Mutations in an antibody Fv directed at a Nocardioides Pleckstrin homology domain-containing protein

An arginine on a strand, charged amid leucine, valine and tryptophan side chains, marks the site considered here on a bacterial Pleckstrin homology domain-containing protein from Nocardioides. The binder is an antibody Fv. All structures and outcomes are computed, and none has been checked by experiment.

Target sequence: MATITVDGLTLRVTFPTREKVLGLVRDYEVPVSAVRGARQVGSWREDLRGLRVGLGLPGVWLLGRWISRGHRQLVALRRNRPAVYVVLRDQKYDELLIETPDPAGILARLPALS

Starting design: VH: EVQLVESGGGLIQPGGSLRLSCVVSGFTFFFDTFSWIRQAPGKGLEWVSVIVNVSITEYADSVKGRFTISRDSSQNTLYLQMNSLRAEDTAVYYCARADDFSVAWGQGTLVTVSS VL: DIQMTQSPSPLSASVGDRVTITCQASQDTDGGVNWYQQKPGKAPKLLIHDDDQLQAGVPSRFSGSGSGTDFTFTISSLQPEDIATYYCQQYDGLIATFGGGTKVEIK

A model of the two together, with the target as the first chain:
Amino acid sequence: MATITVDGLTLRVTFPTREKVLGLVRDYEVPVSAVRGARQVGSWREDLRGLRVGLGLPGVWLLGRWISRGHRQLVALRRNRPAVYVVLRDQKYDELLIETPDPAGILARLPALS
Amino acid sequence: EVQLVESGGGLIQPGGSLRLSCVVSGFTFFFDTFSWIRQAPGKGLEWVSVIVNVSITEYADSVKGRFTISRDSSQNTLYLQMNSLRAEDTAVYYCARADDFSVAWGQGTLVTVSS
Amino acid sequence: DIQMTQSPSPLSASVGDRVTITCQASQDTDGGVNWYQQKPGKAPKLLIHDDDQLQAGVPSRFSGSGSGTDFTFTISSLQPEDIATYYCQQYDGLIATFGGGTKVEIK
């Protein structure tokens, strides 16, 4: 299961080795100061955009990078698991969509999306 | 529009081998997910195998050790190598490509295993 | 591996009837259920993914629902063109499992 954590000044996304292989992803870190805002992921279809590089099983598991012109999302979503949607400023990824068992706890440590 | 076209089906004796091909029109990526699904005459759909990232594979227990899924992404082609064929392998074989919210299917190729 | 038990099979109904098909998974994999329609001599066609998400161009008379291990596919008013065999399908990791199918016929 992918993990998103906020450790004071650092937002960190980590993946089990199997998911790194399946989704073609690596662990990722950004300063919390790079976070413009965050909310809970709503509809996958509405919150995702672009072409997938990674694993896509419809209705079950999306794991990888979604790429469109000038826009990149790092994605780890599974059905029936809550997830946070994080908007970043001036980073490799523009947005993170990451499953977490405690979205409220993560969101409490980040700016609200304006 | 993505189209998938299977070929290589035919009549083969039990114990024989056959290689199916699936040519995918348009652009494919090495990370795409492809599957083989089969349907015995008058029967339901049965998943056979999946390949992810050209090398990550899974097989149904009924075919494990006898069938091998593979890909040549440079030619947009998916393969199913079928060895030690049995009468119960008689089916229409479909290839399929999974996407984020949809699945595309080919029209199938018939494999008949009979003496 | 999961097993998908689909019922009824077969099913006969009249034009205009509400048709209900159920699938029961042997385990709760937390996975969504896809629903396929297959007409004779044709490849299966995905109608619904993730329990209740209709594919583009699929008429609104088709719907799906369910949770856990129990899933339902409904045709609110059966039309002559809906004569087909319907399959549920679920993933467990990368492994797919299909239900046995439900052949829908007109009385």

Numbering is sequential along each chain. Binder residues are marked heavy-chain or light-chain, and unmarked residues are the target's. Each variant is built on and compared with the working design, the best so far.

The first variant is heavy-chain p.Phe101Trp, in CDR-H3, where the phenylalanine rests against Trp44, Arg45 and Leu62. The predicted grip on the target loosens, and the mutation is dropped. The tryptophan cannot be placed reliably, so contacts offer no explanation.

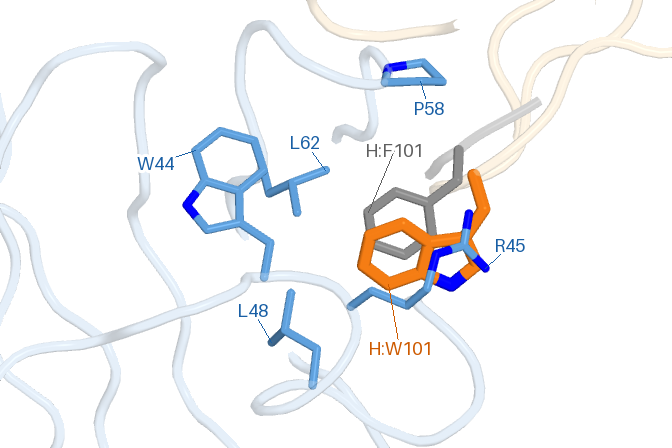
Heavy-chain p.Phe101Trp near Trp44, Arg45 and Leu62, with the old side chain gray, the new one orange and target residues blue. In every panel, a dashed line is a polar contact in that particular model; the description keeps to bonds found in a majority of the models.

Heavy-chain p.Asp99Val is combined with light-chain p.Asp30Ile/p.Gly31Phe/p.Leu94Ala. The CDR-H3 aspartate forms a salt bridge with Arg52. In CDR-L1, the aspartate grazes Arg79, Asn80 and Arg81 and the glycine backbone hydrogen-bonds to Arg79, while the CDR-L3 leucine brushes Leu22, Leu55 and Leu57. After these mutations, the binder is predicted to hold on far more loosely, and none is kept. No dependable pose emerges. Losing the salt bridge may contribute, but the effects cannot be separated.

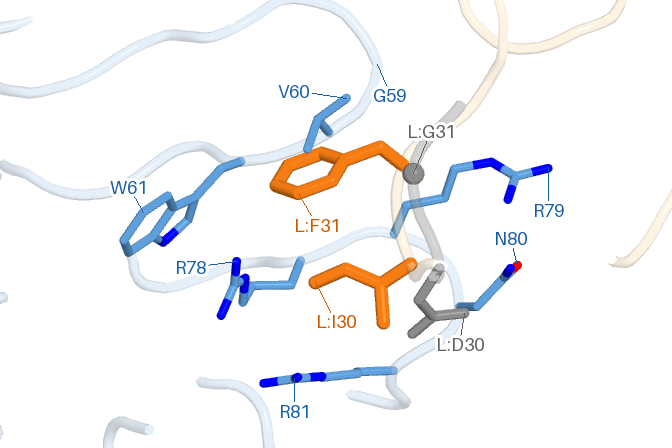
Light-chain p.Asp30Ile/p.Gly31Phe near Arg79, Asn80 and Arg81, overlaid on the earlier design's pose.

Light-chain p.Gly93Trp replaces a CDR-L3 glycine in faint contact with Leu57. This variant is expected to bind less avidly than the working design and is set aside. Its pose is uncertain; the loop may lack room for an indole or need glycine's flexibility.

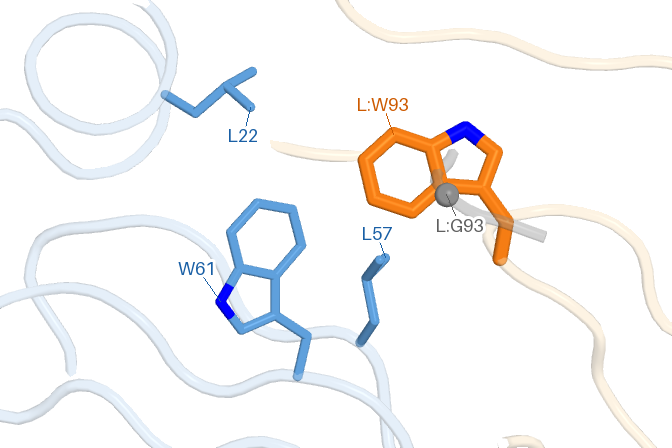
Light-chain p.Gly93Trp with Leu22, Leu57 and Trp61.

Light-chain p.Gly31Glu alters the CDR-L1 glycine whose backbone bonds to Arg79. Predicted affinity declines, and the glycine stays. Although glutamate could in principle pair with the arginine, no trustworthy arrangement is found.

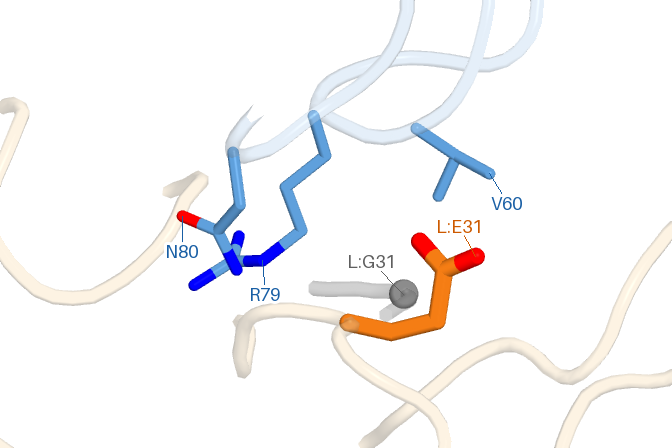
Light-chain p.Gly31Glu with Val60, Arg79 and Asn80.

Light-chain p.Gly31Ile puts a branched hydrocarbon at the same position beside Arg79. The modelled grip loosens, the pose is unresolved, and the mutation is dropped. Since charged and nonpolar replacements both lose, the position probably favors glycine's small size or backbone freedom.

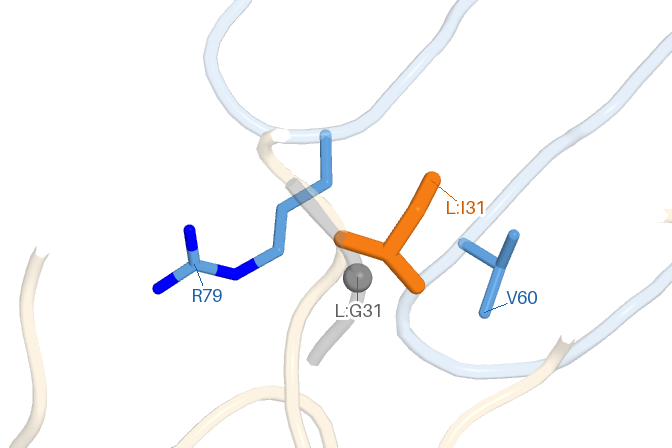
Light-chain p.Gly31Ile with Val60 and Arg79.

Heavy-chain p.Asp99Lys reverses the charge of the CDR-H3 aspartate paired with Arg52. The binder is predicted to hold on far more loosely, so the aspartate remains. The new contacts are unknown, but trading attraction for repulsion is a plausible cause, consistent with the earlier loss when valine stood here.

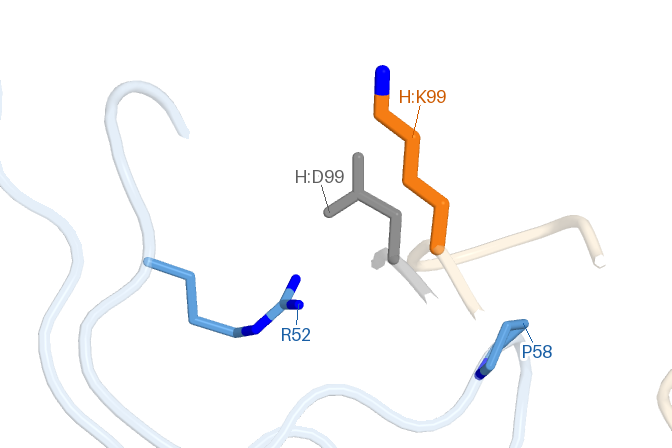
Heavy-chain p.Asp99Lys with Arg52 and Pro58.

Heavy-chain p.Ile56Val shortens a CDR-H2 side chain lying against Val21 and Leu22 on a target helix. The variant is expected to bind about as well as the working design and is not adopted. Valine keeps only the Leu22 contact, suggesting that the reach to Val21 adds little.

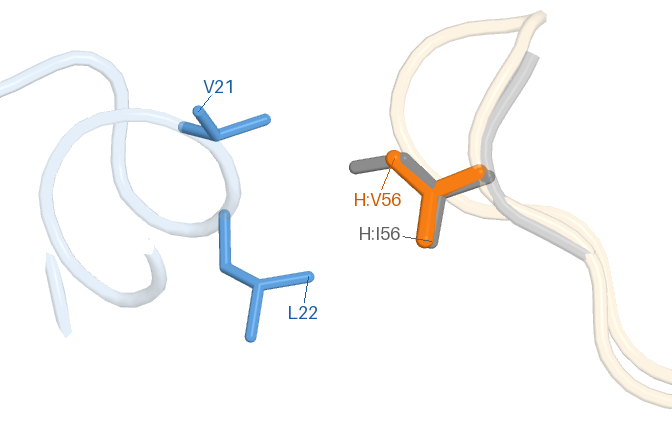
Heavy-chain p.Ile56Val with Val21 and Leu22.

Light-chain p.Asp51Ser removes a CDR-L2 carboxylate that forms a salt bridge with Arg79. Predicted affinity improves, and this becomes the working design. Serine hydrogen-bonds to the same arginine. Because light-chain Asp50 already pairs with Arg79, a neutral neighbor may preserve a polar contact with less crowding of negative charge.

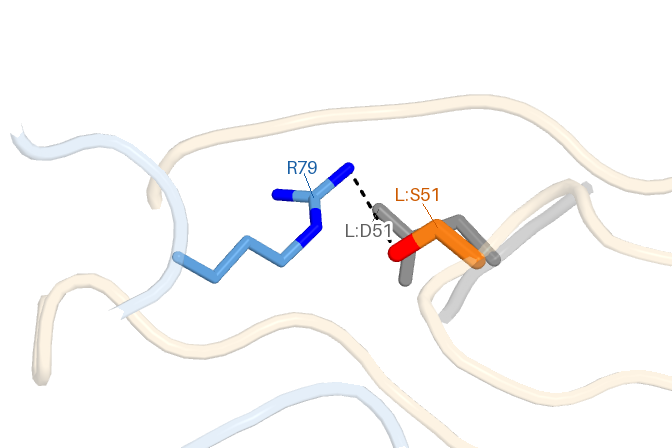
Light-chain p.Asp51Ser with Arg79.

Light-chain p.Tyr91Phe removes the hydroxyl from a CDR-L3 ring seated on Leu57 and Val60. The computed grip loosens, and tyrosine is retained. Phenylalanine keeps both contacts and light-chain Gly32 gains a backbone hydrogen bond with Gly59, but heavy-chain Val103 loses contact with Pro58. The hydroxyl may help position the two chains around this target loop.

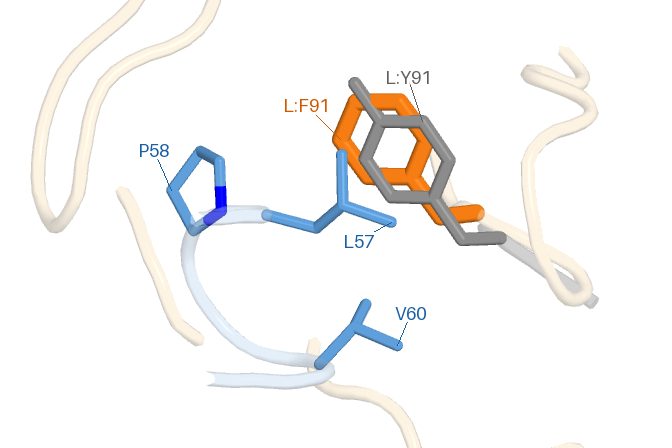
Light-chain p.Tyr91Phe with Leu57, Pro58 and Val60.

Heavy-chain p.Phe29Leu changes a CDR-H1 residue with no persistent target contact. Afterward, the binder is predicted to hold on far more loosely, and the variant is discarded. No reliable pose explains this; the ring may support the loop from within, at least among its present neighbors.

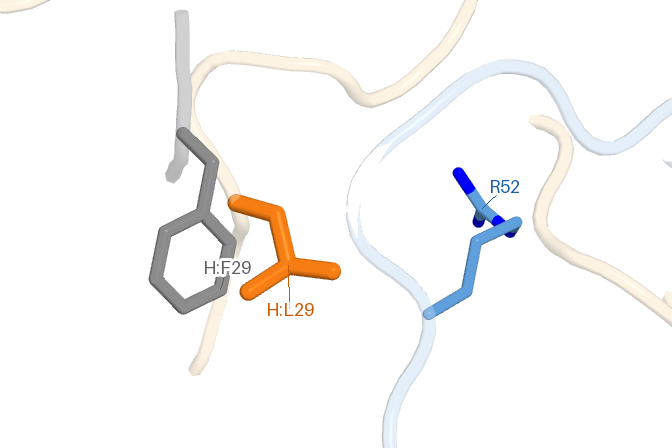
Heavy-chain p.Phe29Leu with Arg52, overlaid on the earlier design's pose.

Heavy-chain p.Phe29Leu/p.Asp32Tyr/p.Thr33Val/p.Phe101Trp alters CDR-H1 and CDR-H3 together. The first two residues make no lasting target contact, the threonine skims Leu55 and Leu57, and the CDR-H3 phenylalanine lies against Trp44 and Arg45. The variant is expected to bind more avidly, and all four mutations enter the working design. The leucine still makes no stable contact, tyrosine grazes Arg52, valine packs against Leu57, and tryptophan retains Trp44 and Arg45. The backbones of heavy-chain Phe31 and heavy-chain Asp100 gain hydrogen bonds to Arg52 and Gly59, respectively, while their packing against Arg52 and Trp66 is lost, as is the bond from heavy-chain Asn53 to Leu22. Valine plausibly suits the nonpolar Leu57, but no single mutation can be credited. Two of the four lost when tried alone, so their effects appear to depend on context.

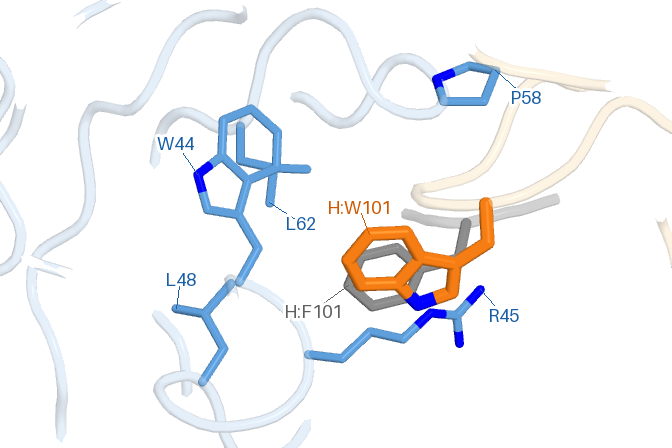
Heavy-chain p.Phe101Trp in the combined variant, with Trp44, Arg45 and Leu62.

Heavy-chain p.Asn53His replaces a CDR-H2 asparagine that hydrogen-bonds to the Val21 backbone. Predicted affinity shows no real departure, and the asparagine stays. Histidine bonds to the Leu22 backbone instead and lies against Leu22, Leu24 and Gly54, while heavy-chain Trp101 reaches Leu62. These gains seem offset by lost contacts from heavy-chain Phe30 to Leu24, heavy-chain Val52 to Leu22 and heavy-chain Asp100 to Gly59.

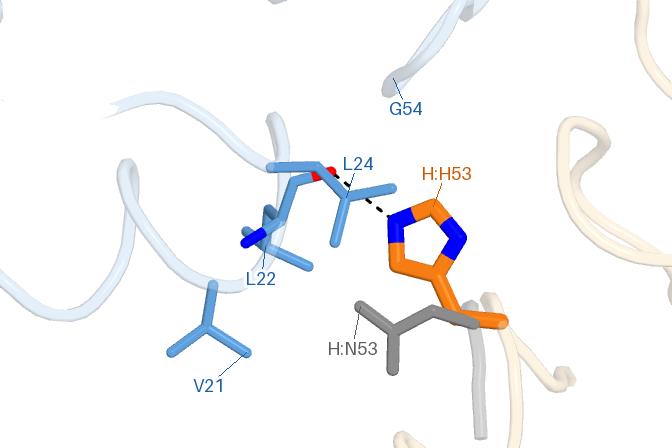
Heavy-chain p.Asn53His with Val21, Leu22, Leu24 and Gly54.

Heavy-chain p.Asn53Leu/p.Asp100Ser/p.Val103Pro is combined with light-chain p.Gly31Glu. The asparagine bonds to Val21, and the glycine now only brushes Arg79. In CDR-H3, the aspartate pairs with Arg52, touches Leu62 and shares a backbone hydrogen bond with Gly59, while the valine rests on Pro58. The predicted grip loosens greatly, and nothing is carried forward. The pose is unresolved. Lost polar bonds, a proline-constrained loop and the glutamate that already lost alone could all contribute.

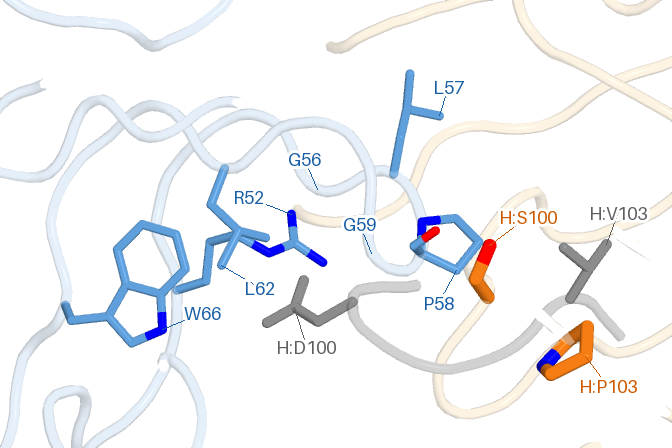
Heavy-chain p.Asp100Ser/p.Val103Pro near Arg52, Pro58, Gly59 and Leu62, overlaid on the earlier design's pose.

Heavy-chain p.Asp100Glu lengthens the acid that engages Arg52, Leu62 and Gly59. The binder is predicted to hold on more loosely, and aspartate is kept. Glutamate still pairs with Arg52 and touches Leu62, and heavy-chain Asn53 regains its Leu22 bond. However, the Gly59 bond and the salt bridge from heavy-chain Asp99 disappear. One extra methylene apparently disturbs the geometry that lets two acids share the arginine.

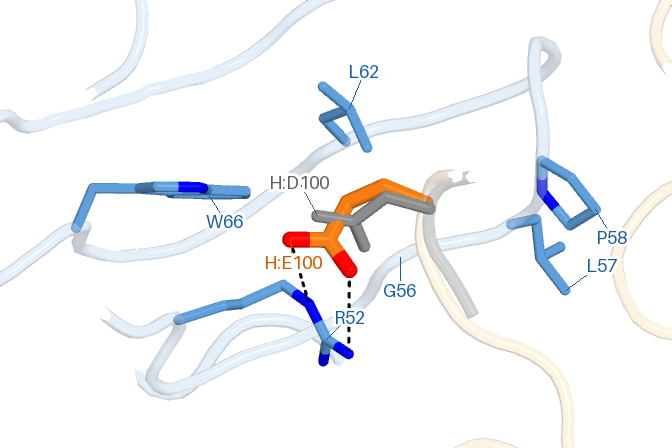
Heavy-chain p.Asp100Glu with Arg52, Leu62 and Trp66.

Heavy-chain p.Ala98His enlarges a CDR-H3 residue that scarcely reaches Gly56, Leu57 and Pro58. The variant is expected to bind more avidly and becomes the working design. Histidine settles against Leu57, and heavy-chain Trp101 gains contact with Leu62. The ring probably fills space that alanine leaves empty.

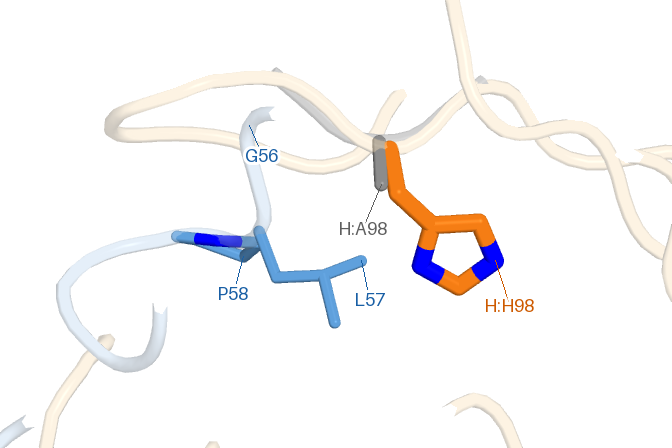
Heavy-chain p.Ala98His with Gly56, Leu57 and Pro58.

Heavy-chain p.Tyr32Arg replaces the CDR-H1 tyrosine that grazes Arg52. Predicted affinity declines sharply, and tyrosine remains. The new positive charge sits close to Arg52, heavy-chain Asp99 loses its salt bridge, and heavy-chain Asp100 loses its Gly59 bond. Repulsion likely unsettles the surrounding polar network.

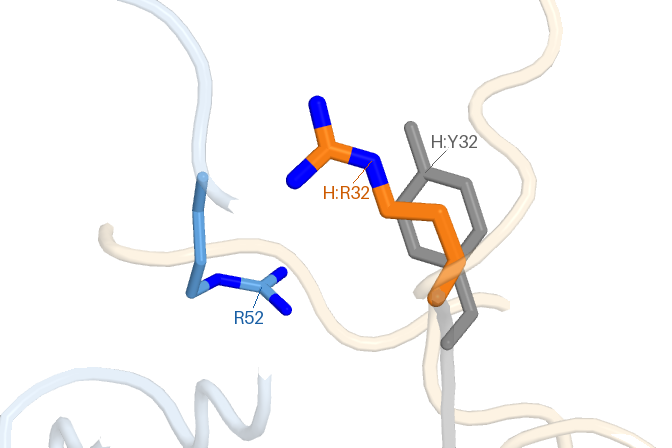
Heavy-chain p.Tyr32Arg with Arg52.

The best design overall carries heavy-chain p.Phe29Leu/p.Asp32Tyr/p.Thr33Val/p.Ala98His/p.Phe101Trp and light-chain p.Asp51Ser. Its predicted binding is far better than that of the starting design, although confidence in the modelled interface is moderate.

Final design: VH: EVQLVESGGGLIQPGGSLRLSCVVSGFTLFFYVFSWIRQAPGKGLEWVSVIVNVSITEYADSVKGRFTISRDSSQNTLYLQMNSLRAEDTAVYYCARHDDWSVAWGQGTLVTVSS VL: DIQMTQSPSPLSASVGDRVTITCQASQDTDGGVNWYQQKPGKAPKLLIHDSDQLQAGVPSRFSGSGSGTDFTFTISSLQPEDIATYYCQQYDGLIATFGGGTKVEIK

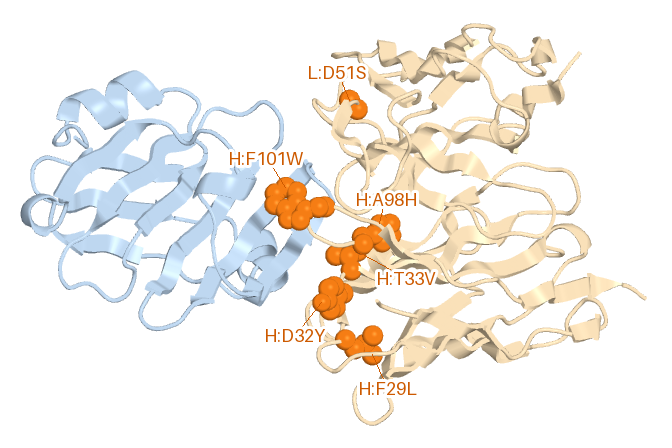
The final complex, with the target pale blue, the binder pale orange and side chains that differ from the start as orange spheres.

The predictions favor a binder that meets Arg52 with two aspartates, at heavy-chain positions 99 and 100. The adjacent Leu57, Pro58 and Val60 suit rings and nonpolar side chains, supplied by heavy-chain Val33, His98 and Val103 and by light-chain His49 and Tyr91. An aromatic residue at heavy-chain position 101 covers Trp44, Arg45 and Leu62, with tryptophan favored only in the variant that also changes CDR-H1. Hydrophobic CDR-H1 and CDR-H2 residues cover Val21, Leu22 and Leu24, where heavy-chain positions 53 and 56 allow some variation. Arg79 is better served by an acid and a serine at light-chain positions 50 and 51 than by two acids, while heavy-chain Glu58 and light-chain Asp30 pair with Arg18 and Arg81, respectively.

The predictions disfavor positive charge near Arg52, a longer acid at heavy-chain position 100, bulky replacements for the light-chain glycines at 31 and 93, removal of the light-chain Tyr91 hydroxyl, and leucine at heavy-chain position 29 without its accompanying mutations.